Engineer: The target is a head-tail connector protein from Apilactobacillus, possibly a single domain of it: MYFDNLVSKVKNAVKIPKEYTDEDTYINNLVKSAKLYVDNALDCIPDGNNDLYIFIIVQIAIFNYLNIDSNKATEYPIYITNAINQLKYI

The starting design is a 93-residue minibinder: SKKEELLKALEDIEKVVKYVNKEEWEKLSEEAREEIRDILEAMRDAIEAGDKKALMEKFTSFAGALLENDLISMKIGEAAGSFLEIFQSSINN

Folding the sequences together gives this model.
Amino acid sequence: MYFDNLVSKVKNAVKIPKEYTDEDTYINNLVKSAKLYVDNALDCIPDGNNDLYIFIIVQIAIFNYLNIDSNKATEYPIYITNAINQLKYI
Amino acid sequence: SKKEELLKALEDIEKVVKYVNKEEWEKLSEEAREEIRDILEAMRDAIEAGDKKALMEKFTSFAGALLENDLISMKIGEAAGSFLEIFQSSINN
């Protein structure tokens, strides 16, 4: 499983330099939370190498990072919920 | 029609990859850009053929290419999600 590489993918997407490691633990926690959210929505958890599954986890982590100061109850945008729903048919 | 909606949504995905993410796109080798173009064209062909299984296989390959080439962004997630919304409506018919 390449799950540990996802911190770097999130950092690149949100333009954090690779040498800036102060948020790595926080971002790893966002990735783990995203994975848990996706897994709990599915009846069957995909192979950890499924590119769509990984893509969705990364997208949720990015969304949560960029919305860190939001006081909203966490309701993801429709594009994320649609993507999770698609995993049910793989 | 759903085919026309899917083709438009795919066009929007391509615009994000090539124009919104222009700096990242231009840093790729020509081989990487050609691979991504080939996947996008395979998705177009699957839409034209009505081959929903092939379409999702190629969409999954597209996601992998984005991951491998550091082309992930919130904007591409939004475009991909709009595509998937239209796709899911097409399988309910």

How does it sit?

Analyst: Mainly through its third and fourth helices and the loop between them. Binder A63, L67, I72 and A80 gather around target F55, while E24 and D70 form salt bridges with target K15 and K9. All structures and binding changes here are computed, with none measured experimentally.

Engineer: What about mutating the binder from E to Q at position 78 and F to Y at 87?

Analyst: Predicted affinity rises, and this becomes the working design. Both fourth-helix residues keep their partners, target Y79 and Q86 respectively. Nearby, binder G81 gains a backbone hydrogen bond to target N82, and binder Q88 shifts its packing from N82 to N85, adding a hydrogen bond there. The helix may sit better, though neither mutation can be credited alone.

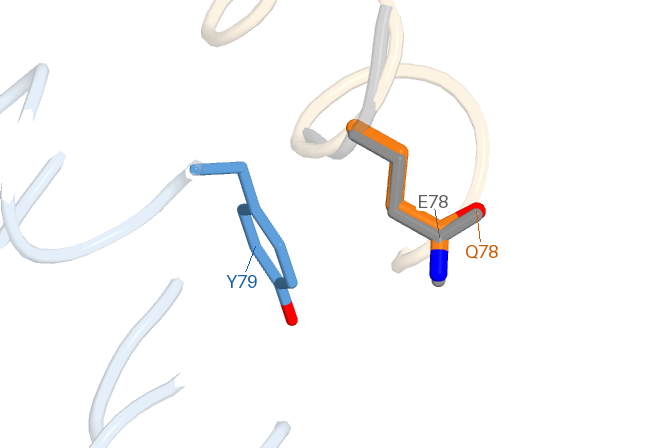
E to Q at position 78 beside target Y79, with the old side chain gray, the new orange and the target blue. Only one of the repeated predictions is pictured each time, with dashes for its possible hydrogen bonds; the discussion ignores those that don't recur across predictions.

Engineer: And Q to R at position 88?

Analyst: Up goes predicted affinity, so arginine stays. Glutamine hydrogen-bonds to target N82, N85 and Q86. Arginine keeps only the Q86 bond but packs against target Y89, suggesting that a long side chain reaching this ring outweighs the lost bonds.

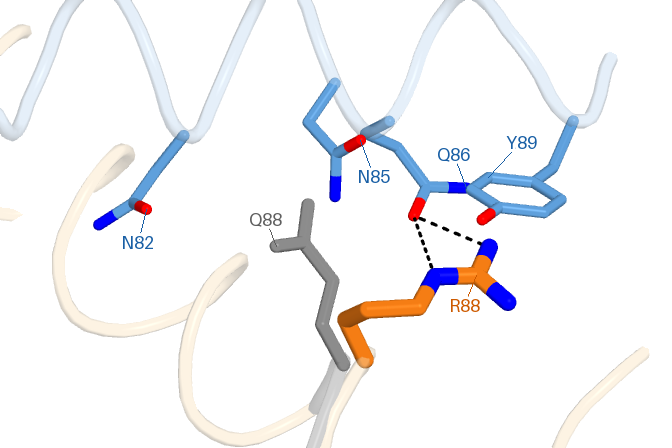
Q to R at position 88, with target N82, N85, Q86 and Y89.

Engineer: Next, I to L at position 76 with E to G at 85?

Analyst: The pair raises predicted affinity and joins the working design. Either residue at 76 only grazes target F55 and Q59. Glycine gives up glutamate's hydrogen bond and packing with target N82, and binder L67 loses target D51. These contacts don't explain the gain.

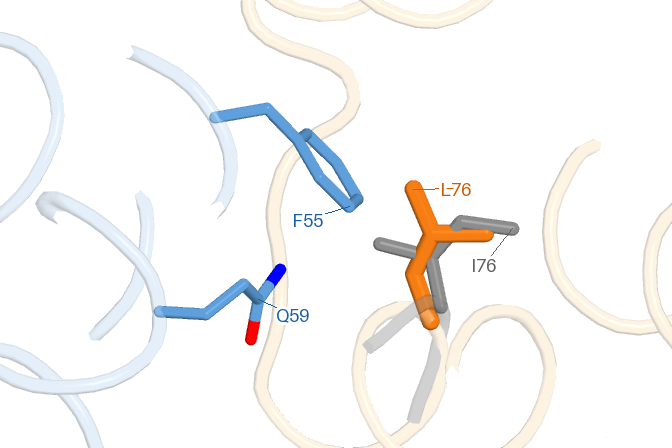
I to L at position 76, near target F55 and Q59.

Engineer: How about E to Q at position 34 and M to F at 74?

Analyst: Predicted affinity holds about level, so neither is kept. Position 34, in the second helix, makes no lasting target contact. At 74, phenylalanine retains target L66 and trades F63 for I62, apparently one hydrophobic fit for another.

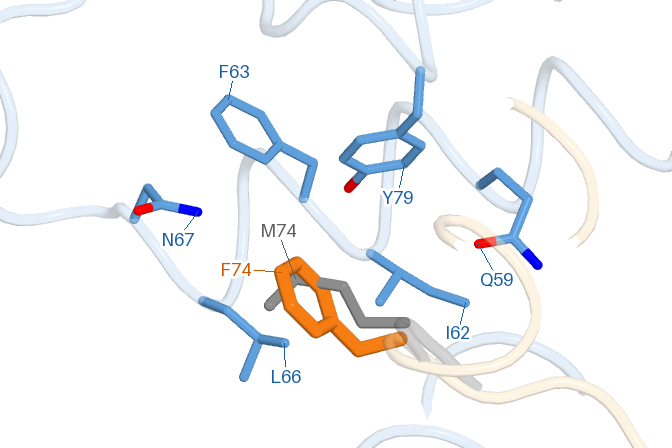
M to F at position 74, among target Q59, I62, F63, L66, N67 and Y79.

Engineer: What follows from S to Y at position 73 and G to L at 85?

Analyst: A steep fall in predicted affinity. The loop tyrosine keeps the backbone bond to target Q59 and reaches N12 and A13, while leucine packs on target N82. Binder I72 moves from target A13 to V58 and Q59. Added bulk may displace the loop or helix, despite the new contacts.

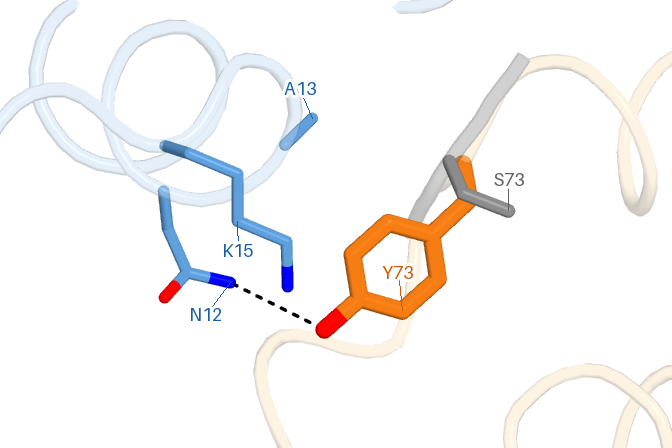
S to Y at position 73, near target N12, A13 and K15.

Engineer: Take M to H at position 56 with T to L at 60.

Analyst: This mutant's predicted affinity falls sharply. In the third helix, histidine replaces methionine's packing on target Q86 with a hydrogen bond, and leucine meets target L52 as threonine does. Binder I72 loses target A13. Lost packing or crowding could be responsible.

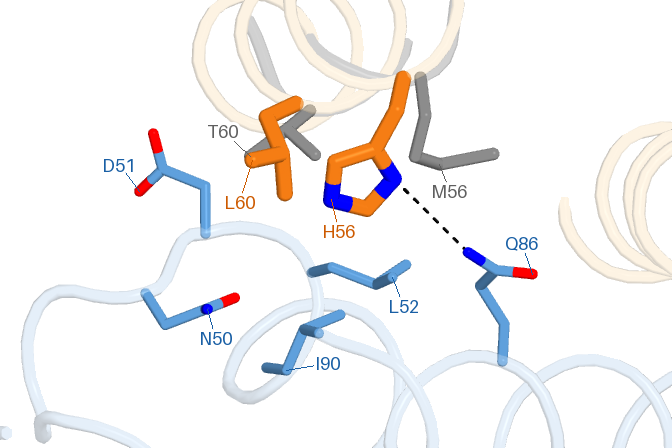
T to L at position 60 and M to H at 56, with target N50, D51, L52, Q86 and I90.

Engineer: What does E to N at position 24 do?

Analyst: It leaves predicted affinity about the same and isn't adopted. The first helix exchanges its salt bridge to target K15 for a hydrogen bond to N12, so that charge pair seems replaceable.

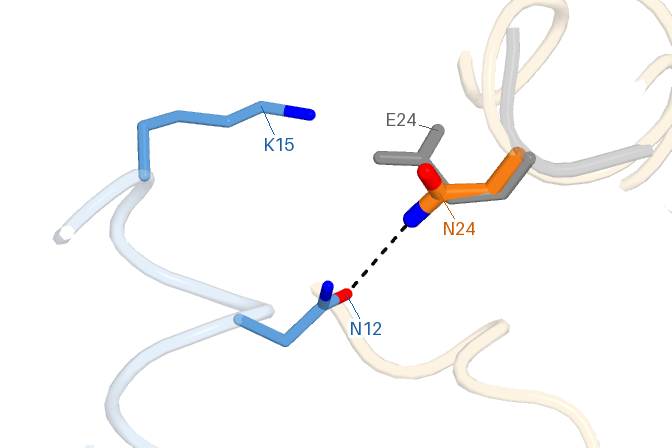
E to N at position 24, with target N12 and K15.

Engineer: And L to Y at position 67 plus E to Q at 68?

Analyst: Predicted affinity falls. Tyrosine keeps the backbone bond to target K9 and the packing on I54, but leaves F55 for L6 and K9. Binder I72 also loses target F55, while position 68 just brushes K9 either way. Uncovering the F55 ring is a plausible cost.

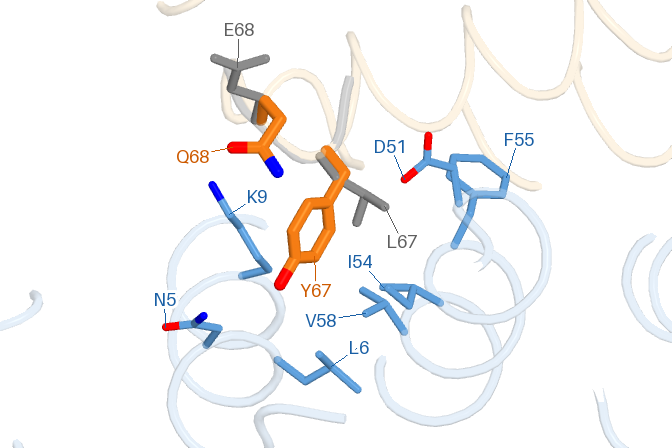
L to Y at position 67 and E to Q at 68, with target N5, L6, K9, D51, I54, F55 and V58.

Engineer: Suppose A to K at position 63 comes with G to F at 81.

Analyst: Predicted affinity plunges, and the mutant has no reliable placement. In the working design, alanine rests on target F55 and glycine's backbone bonds to target N82. Either spot may lack room for a large side chain.

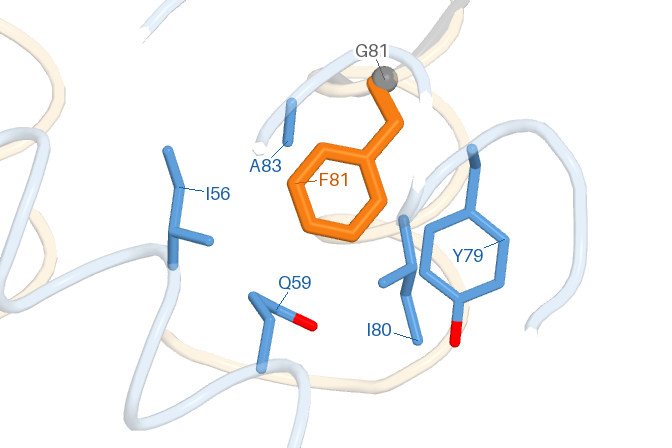
G to F at position 81, overlaid on the working design's pose, with target I56, Q59, Y79, I80 and A83.

Engineer: What about A to L at position 63 and D to W at 70?

Analyst: Together they lower predicted affinity. Leucine touches target L52 as well as F55, but binder F59 loses L52. Tryptophan lies against target S8, K9 and N12, sacrificing the loop's salt bridge to K9. Either loss could matter.

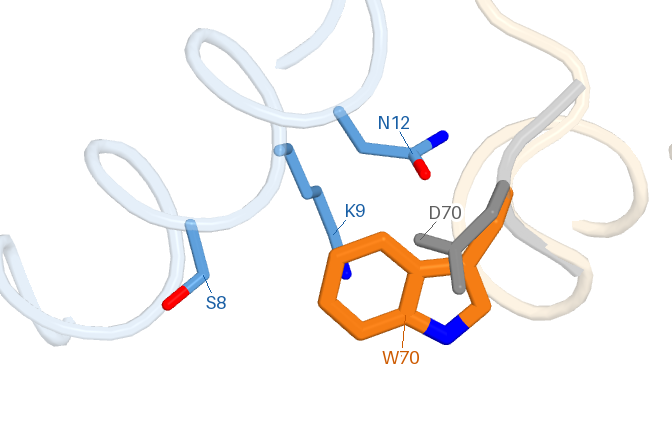
D to W at position 70, beside target S8, K9 and N12.

Engineer: And T to I at position 60 alone?

Analyst: Predicted affinity drops. Isoleucine keeps target L52 and adds I90, while binder A63 and L67 pick up target D51, as they do with leucine at 60. Perhaps larger hydrophobic residues here shift the helix unfavorably.

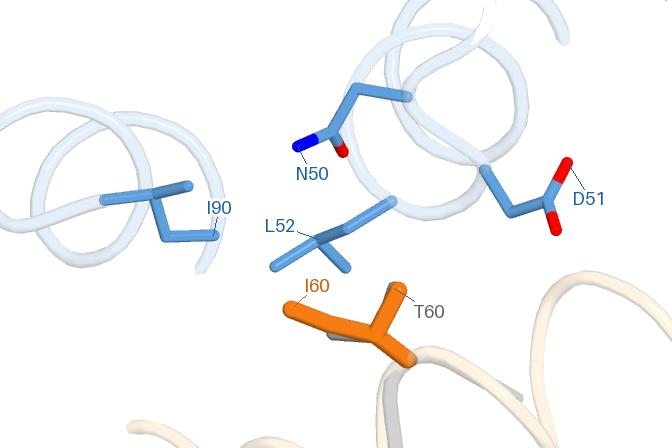
T to I at position 60, with target N50, D51, L52 and I90.

Engineer: How does A to K at position 63 fare with L to E at 76?

Analyst: There is a large fall in predicted affinity, and the binder's placement is uncertain. Both mutations put charges where nonpolar residues lie near target F55, which is probably costly. Lysine is common to both unplaced mutants, but never appears alone.

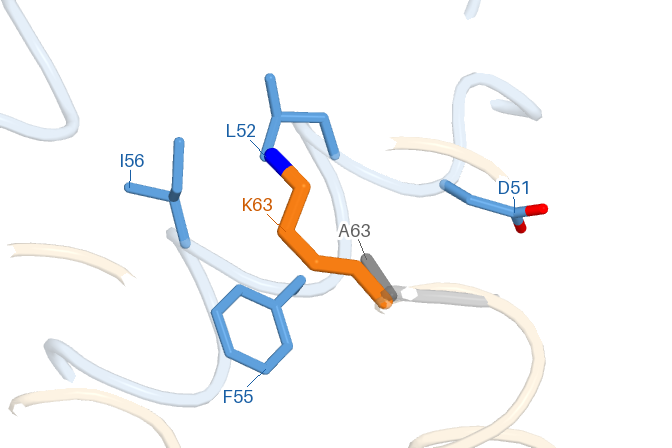
A to K at position 63, overlaid on the working design's pose, with target D51, L52, F55 and I56.

Engineer: Then A to Y at position 63 by itself?

Analyst: Predicted affinity falls a long way. Tyrosine spreads beyond target F55 to D51 and L52, while binder F59 loses L52 and binder I72 loses target A13. This single mutation suggests that alanine's small size lets its neighbors settle against the target.

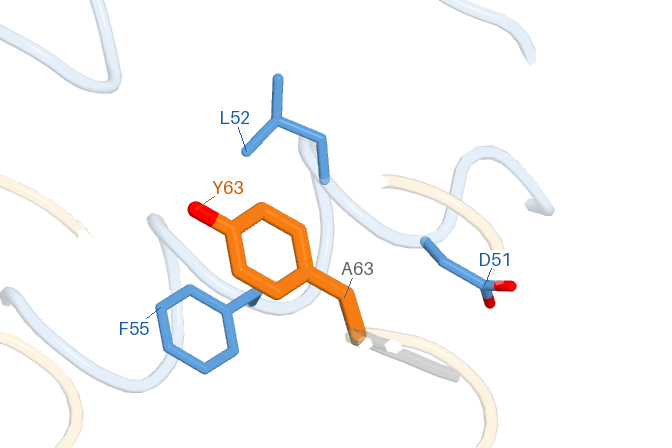
A to Y at position 63, against target D51, L52 and F55.

Engineer: And A to P at position 63 with L to Y at 67?

Analyst: The combination cuts predicted affinity heavily. Proline still touches target F55, but tyrosine loses F55 and the backbone bond to K9, packing on K9, I54 and V58. Binder F59 loses target L52. Proline is compact but may distort the helix.

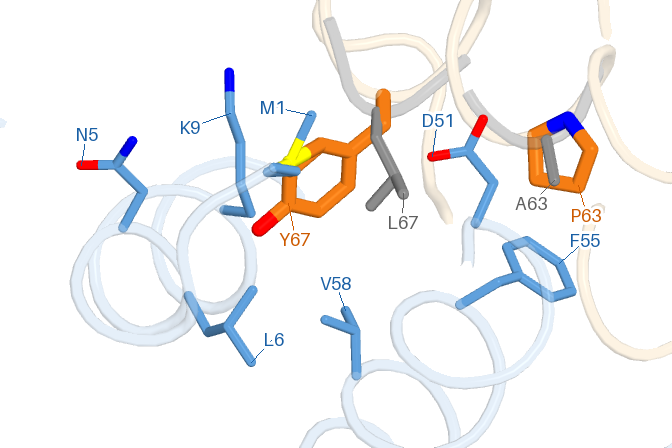
L to Y at position 67 and A to P at 63, with target M1, N5, L6, K9, D51, F55 and V58.

Engineer: What of E to D at position 68 and Q to M at 78?

Analyst: Predicted affinity is essentially unchanged, as is the working design. Aspartate loses a marginal contact with target K9, and methionine packs on target Y79 like glutamine. Both positions appear somewhat tolerant.

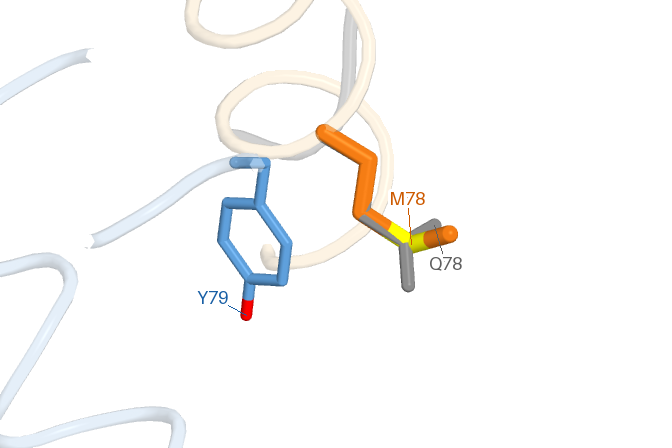
Q to M at position 78, beside target Y79.

Engineer: How about D to E at position 70 with M to S at 74?

Analyst: Predicted affinity declines. Glutamate keeps the salt bridge to target K9 and the backbone bond to N12, but loses packing on N12. Serine gives up methionine's packing on target F63 and L66, only skimming that patch. Lost hydrophobic cover is a likely cause, though it isn't isolated.

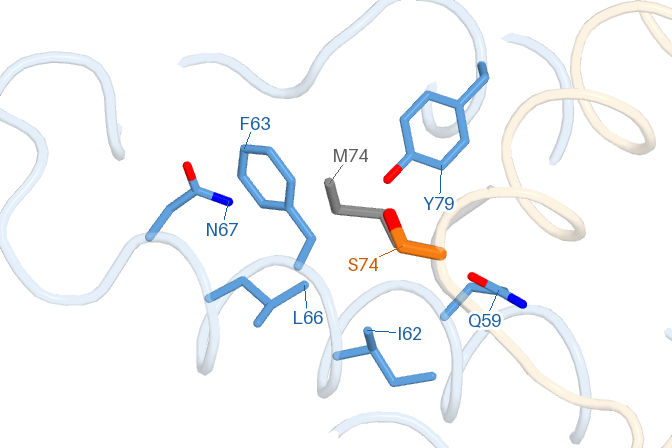
M to S at position 74, with target Q59, I62, F63, L66, N67 and Y79.

Engineer: Which design comes out best?

Analyst: The one carrying L76, Q78, G85, Y87 and R88, all in the fourth helix. Its interface is confidently modelled, with predicted affinity far above the start. Its sequence is: SKKEELLKALEDIEKVVKYVNKEEWEKLSEEAREEIRDILEAMRDAIEAGDKKALMEKFTSFAGALLENDLISMKLGQAAGSFLGIYRSSINN

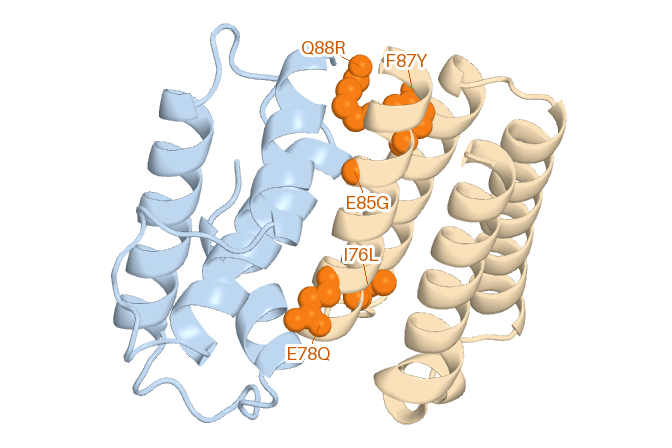
The final complex, target pale blue and binder pale orange, with side chains that differ from the start as orange spheres.

Engineer: So what does this target want from a binder?

Analyst: The predictions favor close nonpolar packing around target F55, with alanine at binder position 63 and leucine at 67, supported by I72 and A80. They favor binder F59 and T60 against target L52, a sizeable hydrophobic residue at 74 over L66, and aspartate at 70 facing K9. Further along, binder M56, L84 and Y87 meet target Q86, while arginine at 88 reaches Y89.

They argue against bulk at binder position 63 and larger hydrophobic residues at 60. From paired mutations only, they also discourage charge or proline at 63, tyrosine at 67, and large residues at 73, 81 and 85. Extra contacts alone don't ensure higher predicted affinity, especially when existing packing is displaced.